Biochemist: The target is the SKP1-like protein from Rhodophyta: MADVPPSQQSNIMLKLKSKDGETFEVEKAVATQINFVKGMLEDVDEVDGMEIPMGEVEASILAKVVEFCKFRHQQELNQTSPDEVDRWEKAFVQVEKPTLFQLILAANFLDVQSLLDLTCKTVADMIKGKTPEQIRAEFDIENDFTPEQLAEVRRDNAWCSDDR

The starting minibinder is: NDEEEEERVKEKAKEQLRRWAEKLAAKSSGSNGGSDPNFIKSLFKAAADKIDEVDEDDVVPYVEAVEDLVQAFPIYFERLQ

Computed backbone of the complex, before any changes:
Amino acid sequence: MADVPPSQQSNIMLKLKSKDGETFEVEKAVATQINFVKGMLEDVDEVDGMEIPMGEVEASILAKVVEFCKFRHQQELNQTSPDEVDRWEKAFVQVEKPTLFQLILAANFLDVQSLLDLTCKTVADMIKGKTPEQIRAEFDIENDFTPEQLAEVRRDNAWCSDDR
Amino acid sequence: NDEEEEERVKEKAKEQLRRWAEKLAAKSSGSNGGSDPNFIKSLFKAAADKIDEVDEDDVVPYVEAVEDLVQAFPIYFERLQ
């Protein structure tokens, strides 16, 4: 009886496929934290085993997105303490800057708001206490701005100084 | 009163970040690839939320750094891809 679902069908699995072809099997409850995935399922009656191409997201980045969503799911189930969540999230974003920005792009494209919030908070923390020159050096921006762009930045900041 | 001035400076900074987010999002949607208005909004929201944690003397440099980063991000994104 191939149509006698075991209790395992309550654990519907989706296949999330990266740009470079790697497939991640993820429980539906975890995967639907990704609004891109949730939207793809809205008009589909049978989703078990469904393969969902994840756009331009590389396997290494998709793996981290899935890792984040699994933690969020476990956090909800176990009511993980705020201190443990904070430690986990801080460790999760201890990555190279290119990886951090790829996570931002992936979270934005896939519409994973909690990941976008965490990564943007991380960027906001990185720039706290740094000068614009330090930020430009850190992100390898070394005066790529046109004089007009620089004038716009300085004009927009004039409210903090009456002489500026 | 110092507490009122600090609050005023921080509230002005939050308002400025919001205005820049709107301005930069409009530029991105109308002129170049690589920038997404939702990302710009999320980044400026995160930065605005952080203002209350920024020392008053650092508020202006912080706002300047955020704007510089947002304008540079499309260029940085192109280098990553």

Structural biologist: All structures and changes in binding discussed here are predicted rather than measured.

Biochemist: What does L43T do, in the binder's second helix?

Structural biologist: The modelled interface deteriorates. L43 rests against the target's C120 and V123, whereas with threonine no reliable bound arrangement emerges. A short, polar side chain probably covers this hydrophobic patch poorly. The starting design remains the parent sequence, the best so far, on which the next change is made.

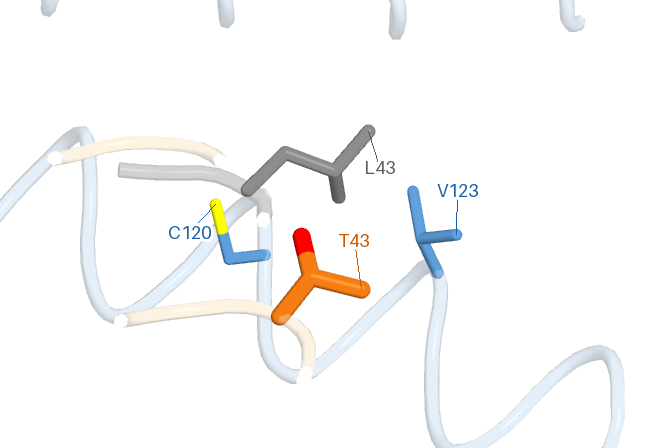
L43T beside target C120 and V123, with the old side chain gray, the new one orange and target residues blue. Throughout, dashed lines are the polar contacts of just the one model drawn; the discussion ignores those that don't recur across predictions.

Biochemist: And Q16M, in the first helix?

Structural biologist: Predicted binding is essentially unchanged. Q16 has no consistent partner, while methionine meets the target's D156, a charged residue with little to offer a nonpolar side chain. Elsewhere, binder Y62 gains a hydrogen bond and R79 loses a salt bridge. The change is not kept.

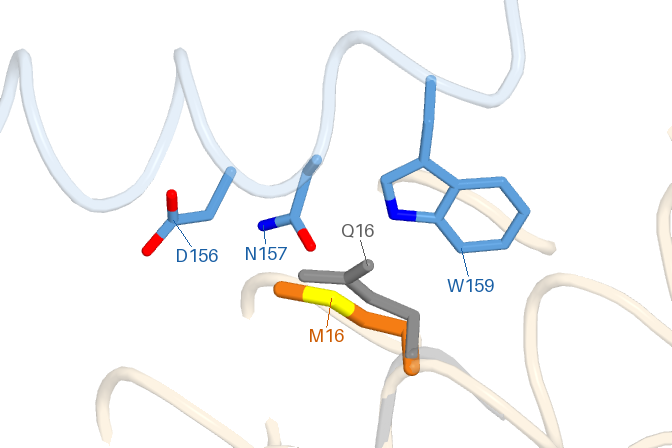
Q16M with target D156, N157 and W159.

Biochemist: What about L43A?

Structural biologist: It is expected to be a weaker binder, and leucine stays. Again the complex cannot be modelled with confidence. Alanine is nonpolar but too short to replace leucine against the target's C120 and V123, which suggests that size matters here.

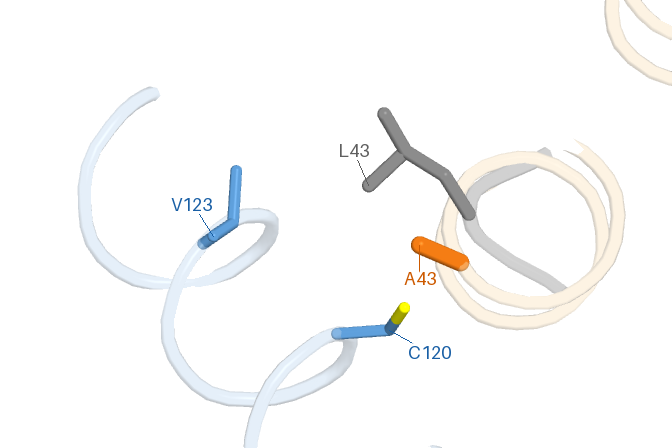
L43A laid onto the parent's pose, with target C120 and V123.

Biochemist: How does Q71P fare, in the third helix?

Structural biologist: The modelled interface improves greatly, and this becomes the parent sequence. Glutamine touches the target's V153; proline keeps that contact and adds F145. Binder E53 also gains a backbone hydrogen bond to target K128. Proline often disrupts helices, but here its compact, nonpolar ring seems to suit the hydrophobic surface.

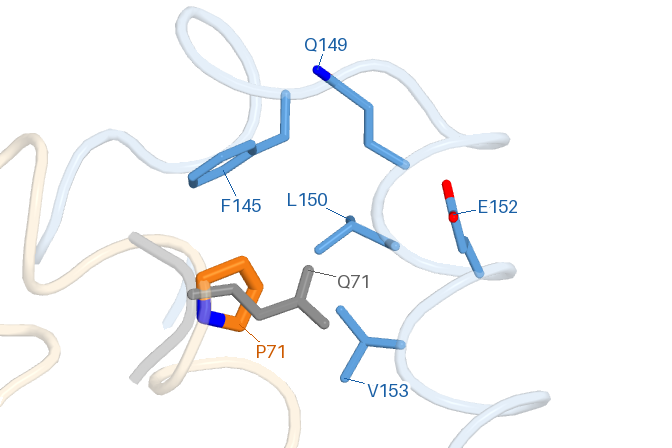
Q71P with target F145, L150 and V153.

Biochemist: What happens with L43F?

Structural biologist: This design is predicted to bind more tightly and is carried forward. In the parent, leucine reaches only the target's V123, whereas phenylalanine spans C120, V123 and I127. Binder F73 now meets V123 too, although E53 loses its backbone hydrogen bond. The broad ring probably fills the patch more completely.

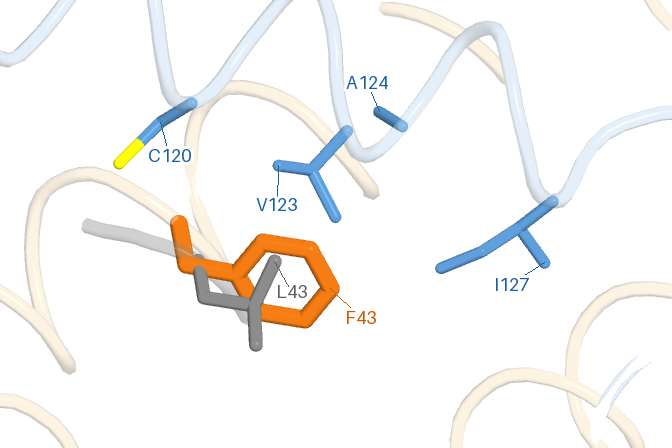
L43F with target C120, V123, A124 and I127.

Biochemist: And F77L, near the end of the third helix?

Structural biologist: Predicted binding is much weaker, so F77 stays. Its ring lies across the target's F101, I104 and L105, and leucine misses I104. Other contacts go too, including binder D36's hydrogen bond to target N108. Being hydrophobic is apparently not enough without the ring's reach.

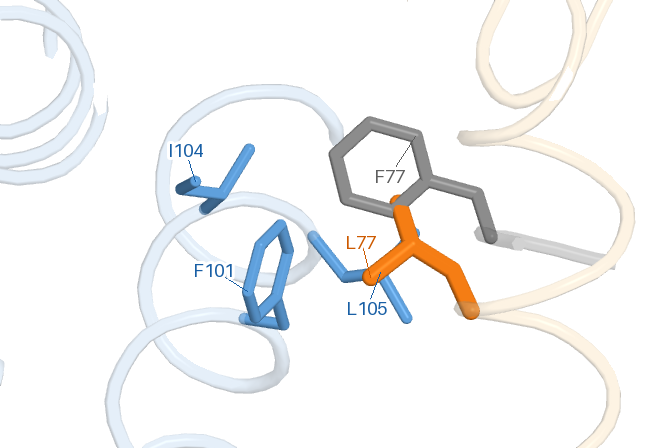
F77L with target F101, I104 and L105.

Biochemist: What does F43M give?

Structural biologist: An expected weaker binder, which is set aside. Methionine keeps the target's C120 and V123 but trades I127 for A124, and binder W20 loses target W159. A flexible chain may fill this space less well than a rigid ring.

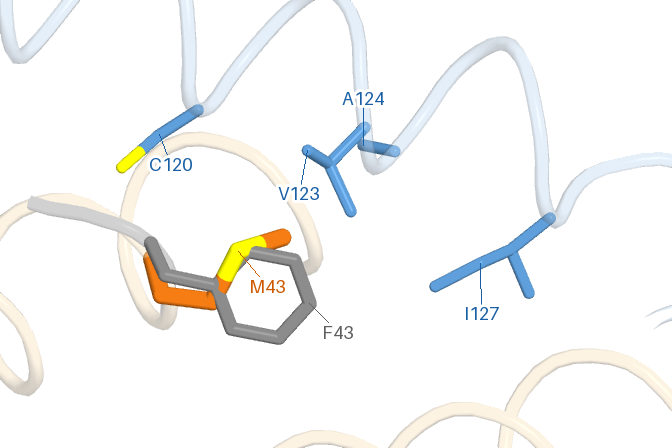
F43M with target C120, V123, A124 and I127.

Biochemist: Suppose A47Y and E53Q are made together, in the second helix?

Structural biologist: The modelled interface deteriorates badly, and neither is kept. Binder A47 just grazes the target's A124, while E53 pairs with K128 and lies near the like-charged D125. The variant has no dependable bound structure. Tyrosine may be too bulky, and glutamine cannot form the salt bridge, but their effects cannot be separated.

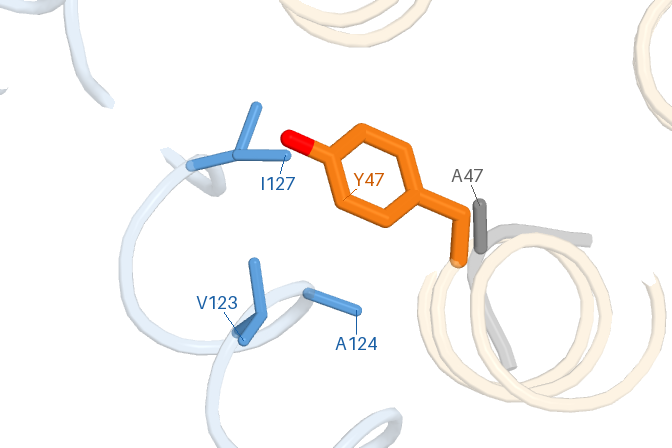
A47Y laid onto the parent's pose, with target V123, A124 and I127.

Biochemist: What about Q16E in the first helix with D68Y in the third?

Structural biologist: The pair is expected to make a stronger binder, and both enter the parent sequence. Q16, which in the parent hydrogen-bonds to the backbone of target C160, becomes a glutamate lying against W159. D68 forms salt bridges with the target's R136 and R154; tyrosine gives these up but nestles against P132, R136 and L150, and hydrogen-bonds to R136. Binder V63 also reaches W159, while F43 shifts from I127 to A124. The added nonpolar contact may outweigh the lost charge pairs, though neither change can take the credit alone.

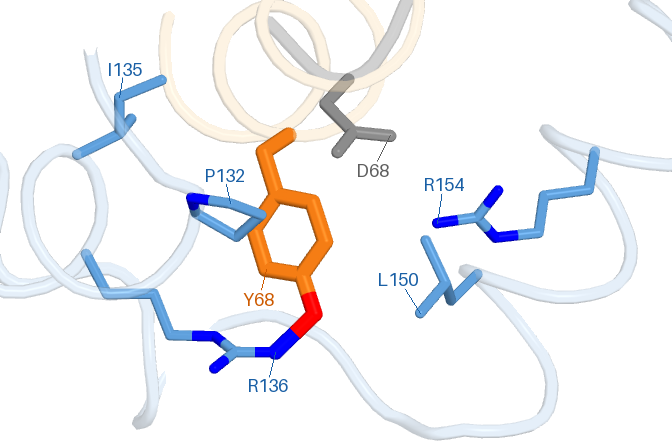
D68Y with target P132, R136, L150 and R154.

Biochemist: How does K50R do, in the second helix?

Structural biologist: It is predicted to bind far more weakly, so lysine stays. K50 forms a salt bridge with the target's D125, and arginine yields no trustworthy pose despite keeping the charge. Its larger head group might not fit, but the contacts do not settle that.

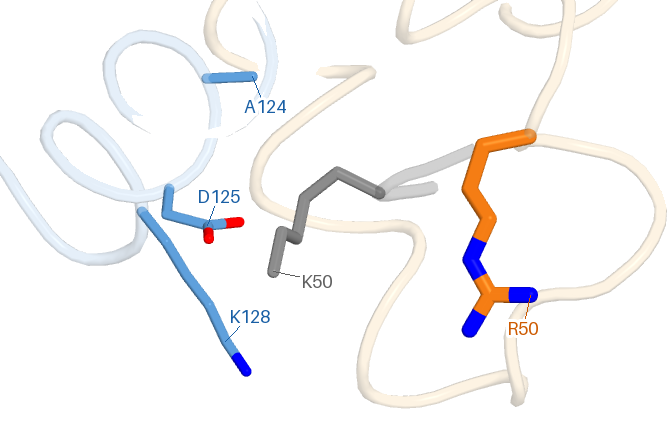
K50R laid onto the parent's pose, with target A124, D125 and K128.

Biochemist: And L80R, at the end of the third helix?

Structural biologist: The modelled interface deteriorates sharply, leaving the parent in place. Leucine sits against the target's P98 and F101; arginine abandons both for a salt bridge with D140. Binder V63 also loses target W159. The charge pair probably cannot repay the lost hydrophobic packing.

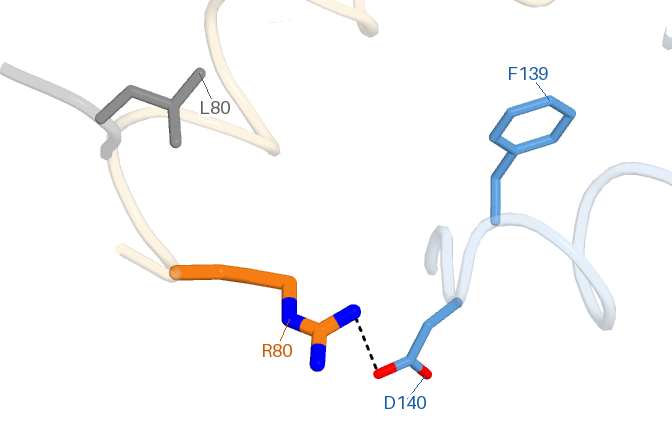
L80R with target F139 and D140, the old binder laid onto the new pose.

Biochemist: What does F77L do in the current parent?

Structural biologist: Once more it is expected to be a much weaker binder, and is not kept. Leucine again holds the target's F101 and L105 but loses I104. The losses elsewhere differ this time, which strengthens the inference that reaching I104 matters.

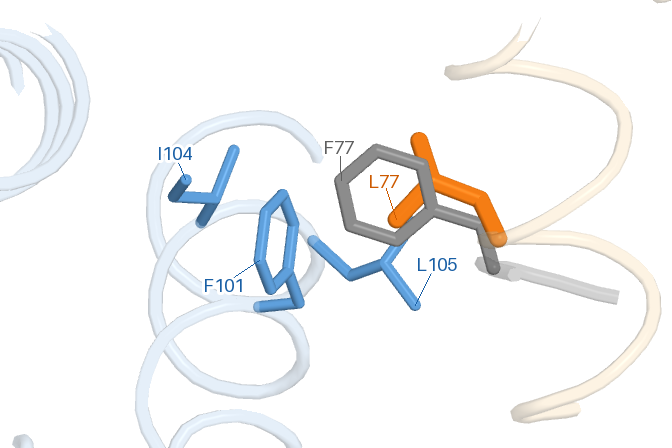
F77L with target F101, I104 and L105.

Biochemist: What comes of L69E, in the middle of the third helix?

Structural biologist: Predicted binding is far weaker, and L69 is retained. Leucine tucks against the target's I127, I135 and F139, while the glutamate design cannot be placed with confidence. Burying a charge among those hydrophobic residues is likely to be costly.

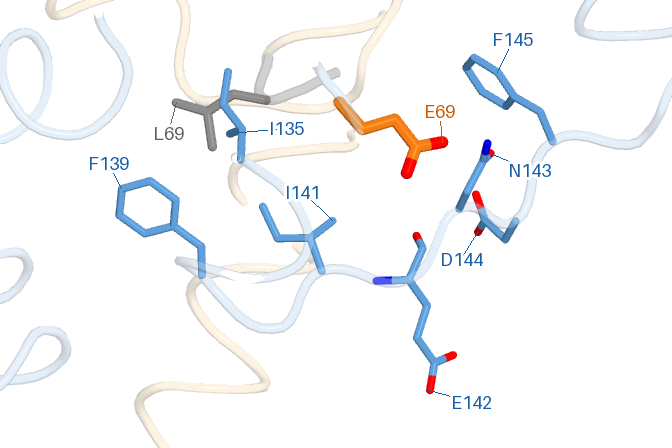
L69E with target I135, F139, I141 and F145.

Biochemist: And D36L, in the loop before the second helix?

Structural biologist: The modelled interface deteriorates, so aspartate stays. D36 hydrogen-bonds to the target's N108, which leucine merely brushes. The backbone of binder S35 picks up a hydrogen bond to N108, apparently without compensating. This spot seems to suit a polar side chain.

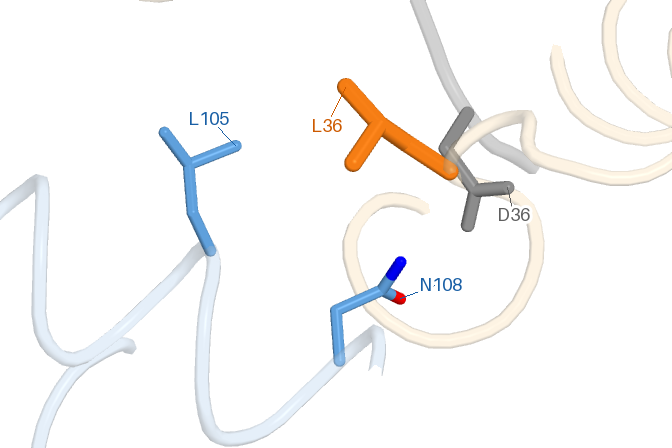
D36L with target L105 and N108.

Biochemist: How about A65W, in the third helix?

Structural biologist: It is predicted to bind much more weakly and is dropped. Alanine touches the target's I127, whereas tryptophan extends to P132, I135 and R136. Binder Y68 loses P132 as it gains F145, and Y62 loses its hydrogen bond to the backbone of target A124. The large ring probably crowds out its neighbours.

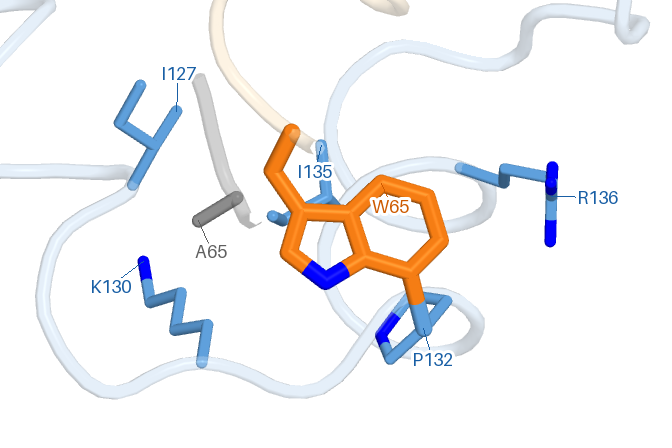
A65W with target I127, P132, I135 and R136.

Biochemist: What about E5R in the first helix with E67K in the third?

Structural biologist: That design is expected to be a weaker binder, and the parent stands. Binder position 5 has no lasting target contact with either residue. E67 touches the target's V153, forms a salt bridge with R154 and hydrogen-bonds to N157; lysine keeps only V153. New salt bridges from binder R19 and K23 do not rescue it. Reversing the charge near R154 is the likelier cause, though E67K is not tested alone.

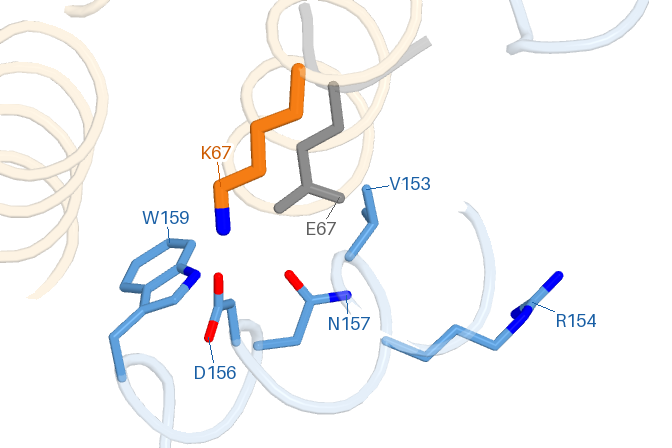
E67K with target V153, R154 and N157.

Biochemist: Which design is best overall?

Structural biologist: The one carrying Q71P, L43F, Q16E and D68Y. It has a confidently modelled interface and is predicted to bind far more tightly than the starting design.

Its sequence is: NDEEEEERVKEKAKEELRRWAEKLAAKSSGSNGGSDPNFIKSFFKAAADKIDEVDEDDVVPYVEAVEYLVPAFPIYFERLQ

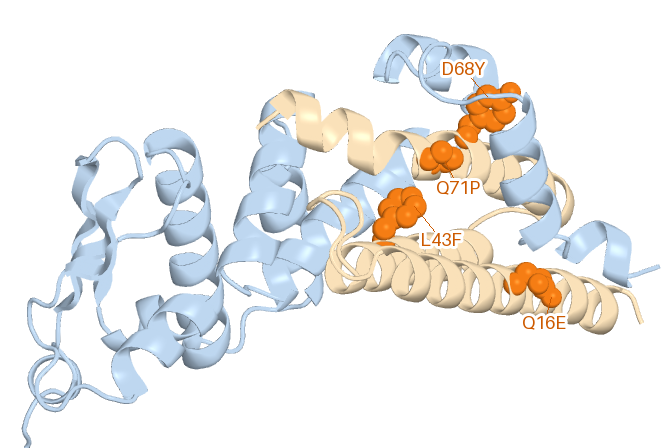
The whole final complex, with the target pale blue, the binder pale orange and the changed side chains as orange spheres.

Biochemist: So what does this target want from a binder?

Structural biologist: The predictions favor well-fitted hydrophobic side chains along the binder's second and third helices. Phenylalanine suits position 43, against the target's C120 and V123, and position 77, across F101, I104 and L105. Leucine suits 69, against I127, I135 and F139, and 80, against P98 and F101. Proline at 71 fits beside F145 and V153. Tyrosine at 68 and glutamate at 16 are favored as a pair, meeting the target's P132 region and W159 respectively.

Around that core, the models favor keeping binder D36, K50 and E67 for their polar partners on the target: N108, D125 and R154. They disfavor smaller or more flexible residues at 43, leucine at 77, a charge at 69 or 80, and even arginine for lysine at 50. Added bulk appears to help only where there is room, so 65, and possibly 47, are best left small.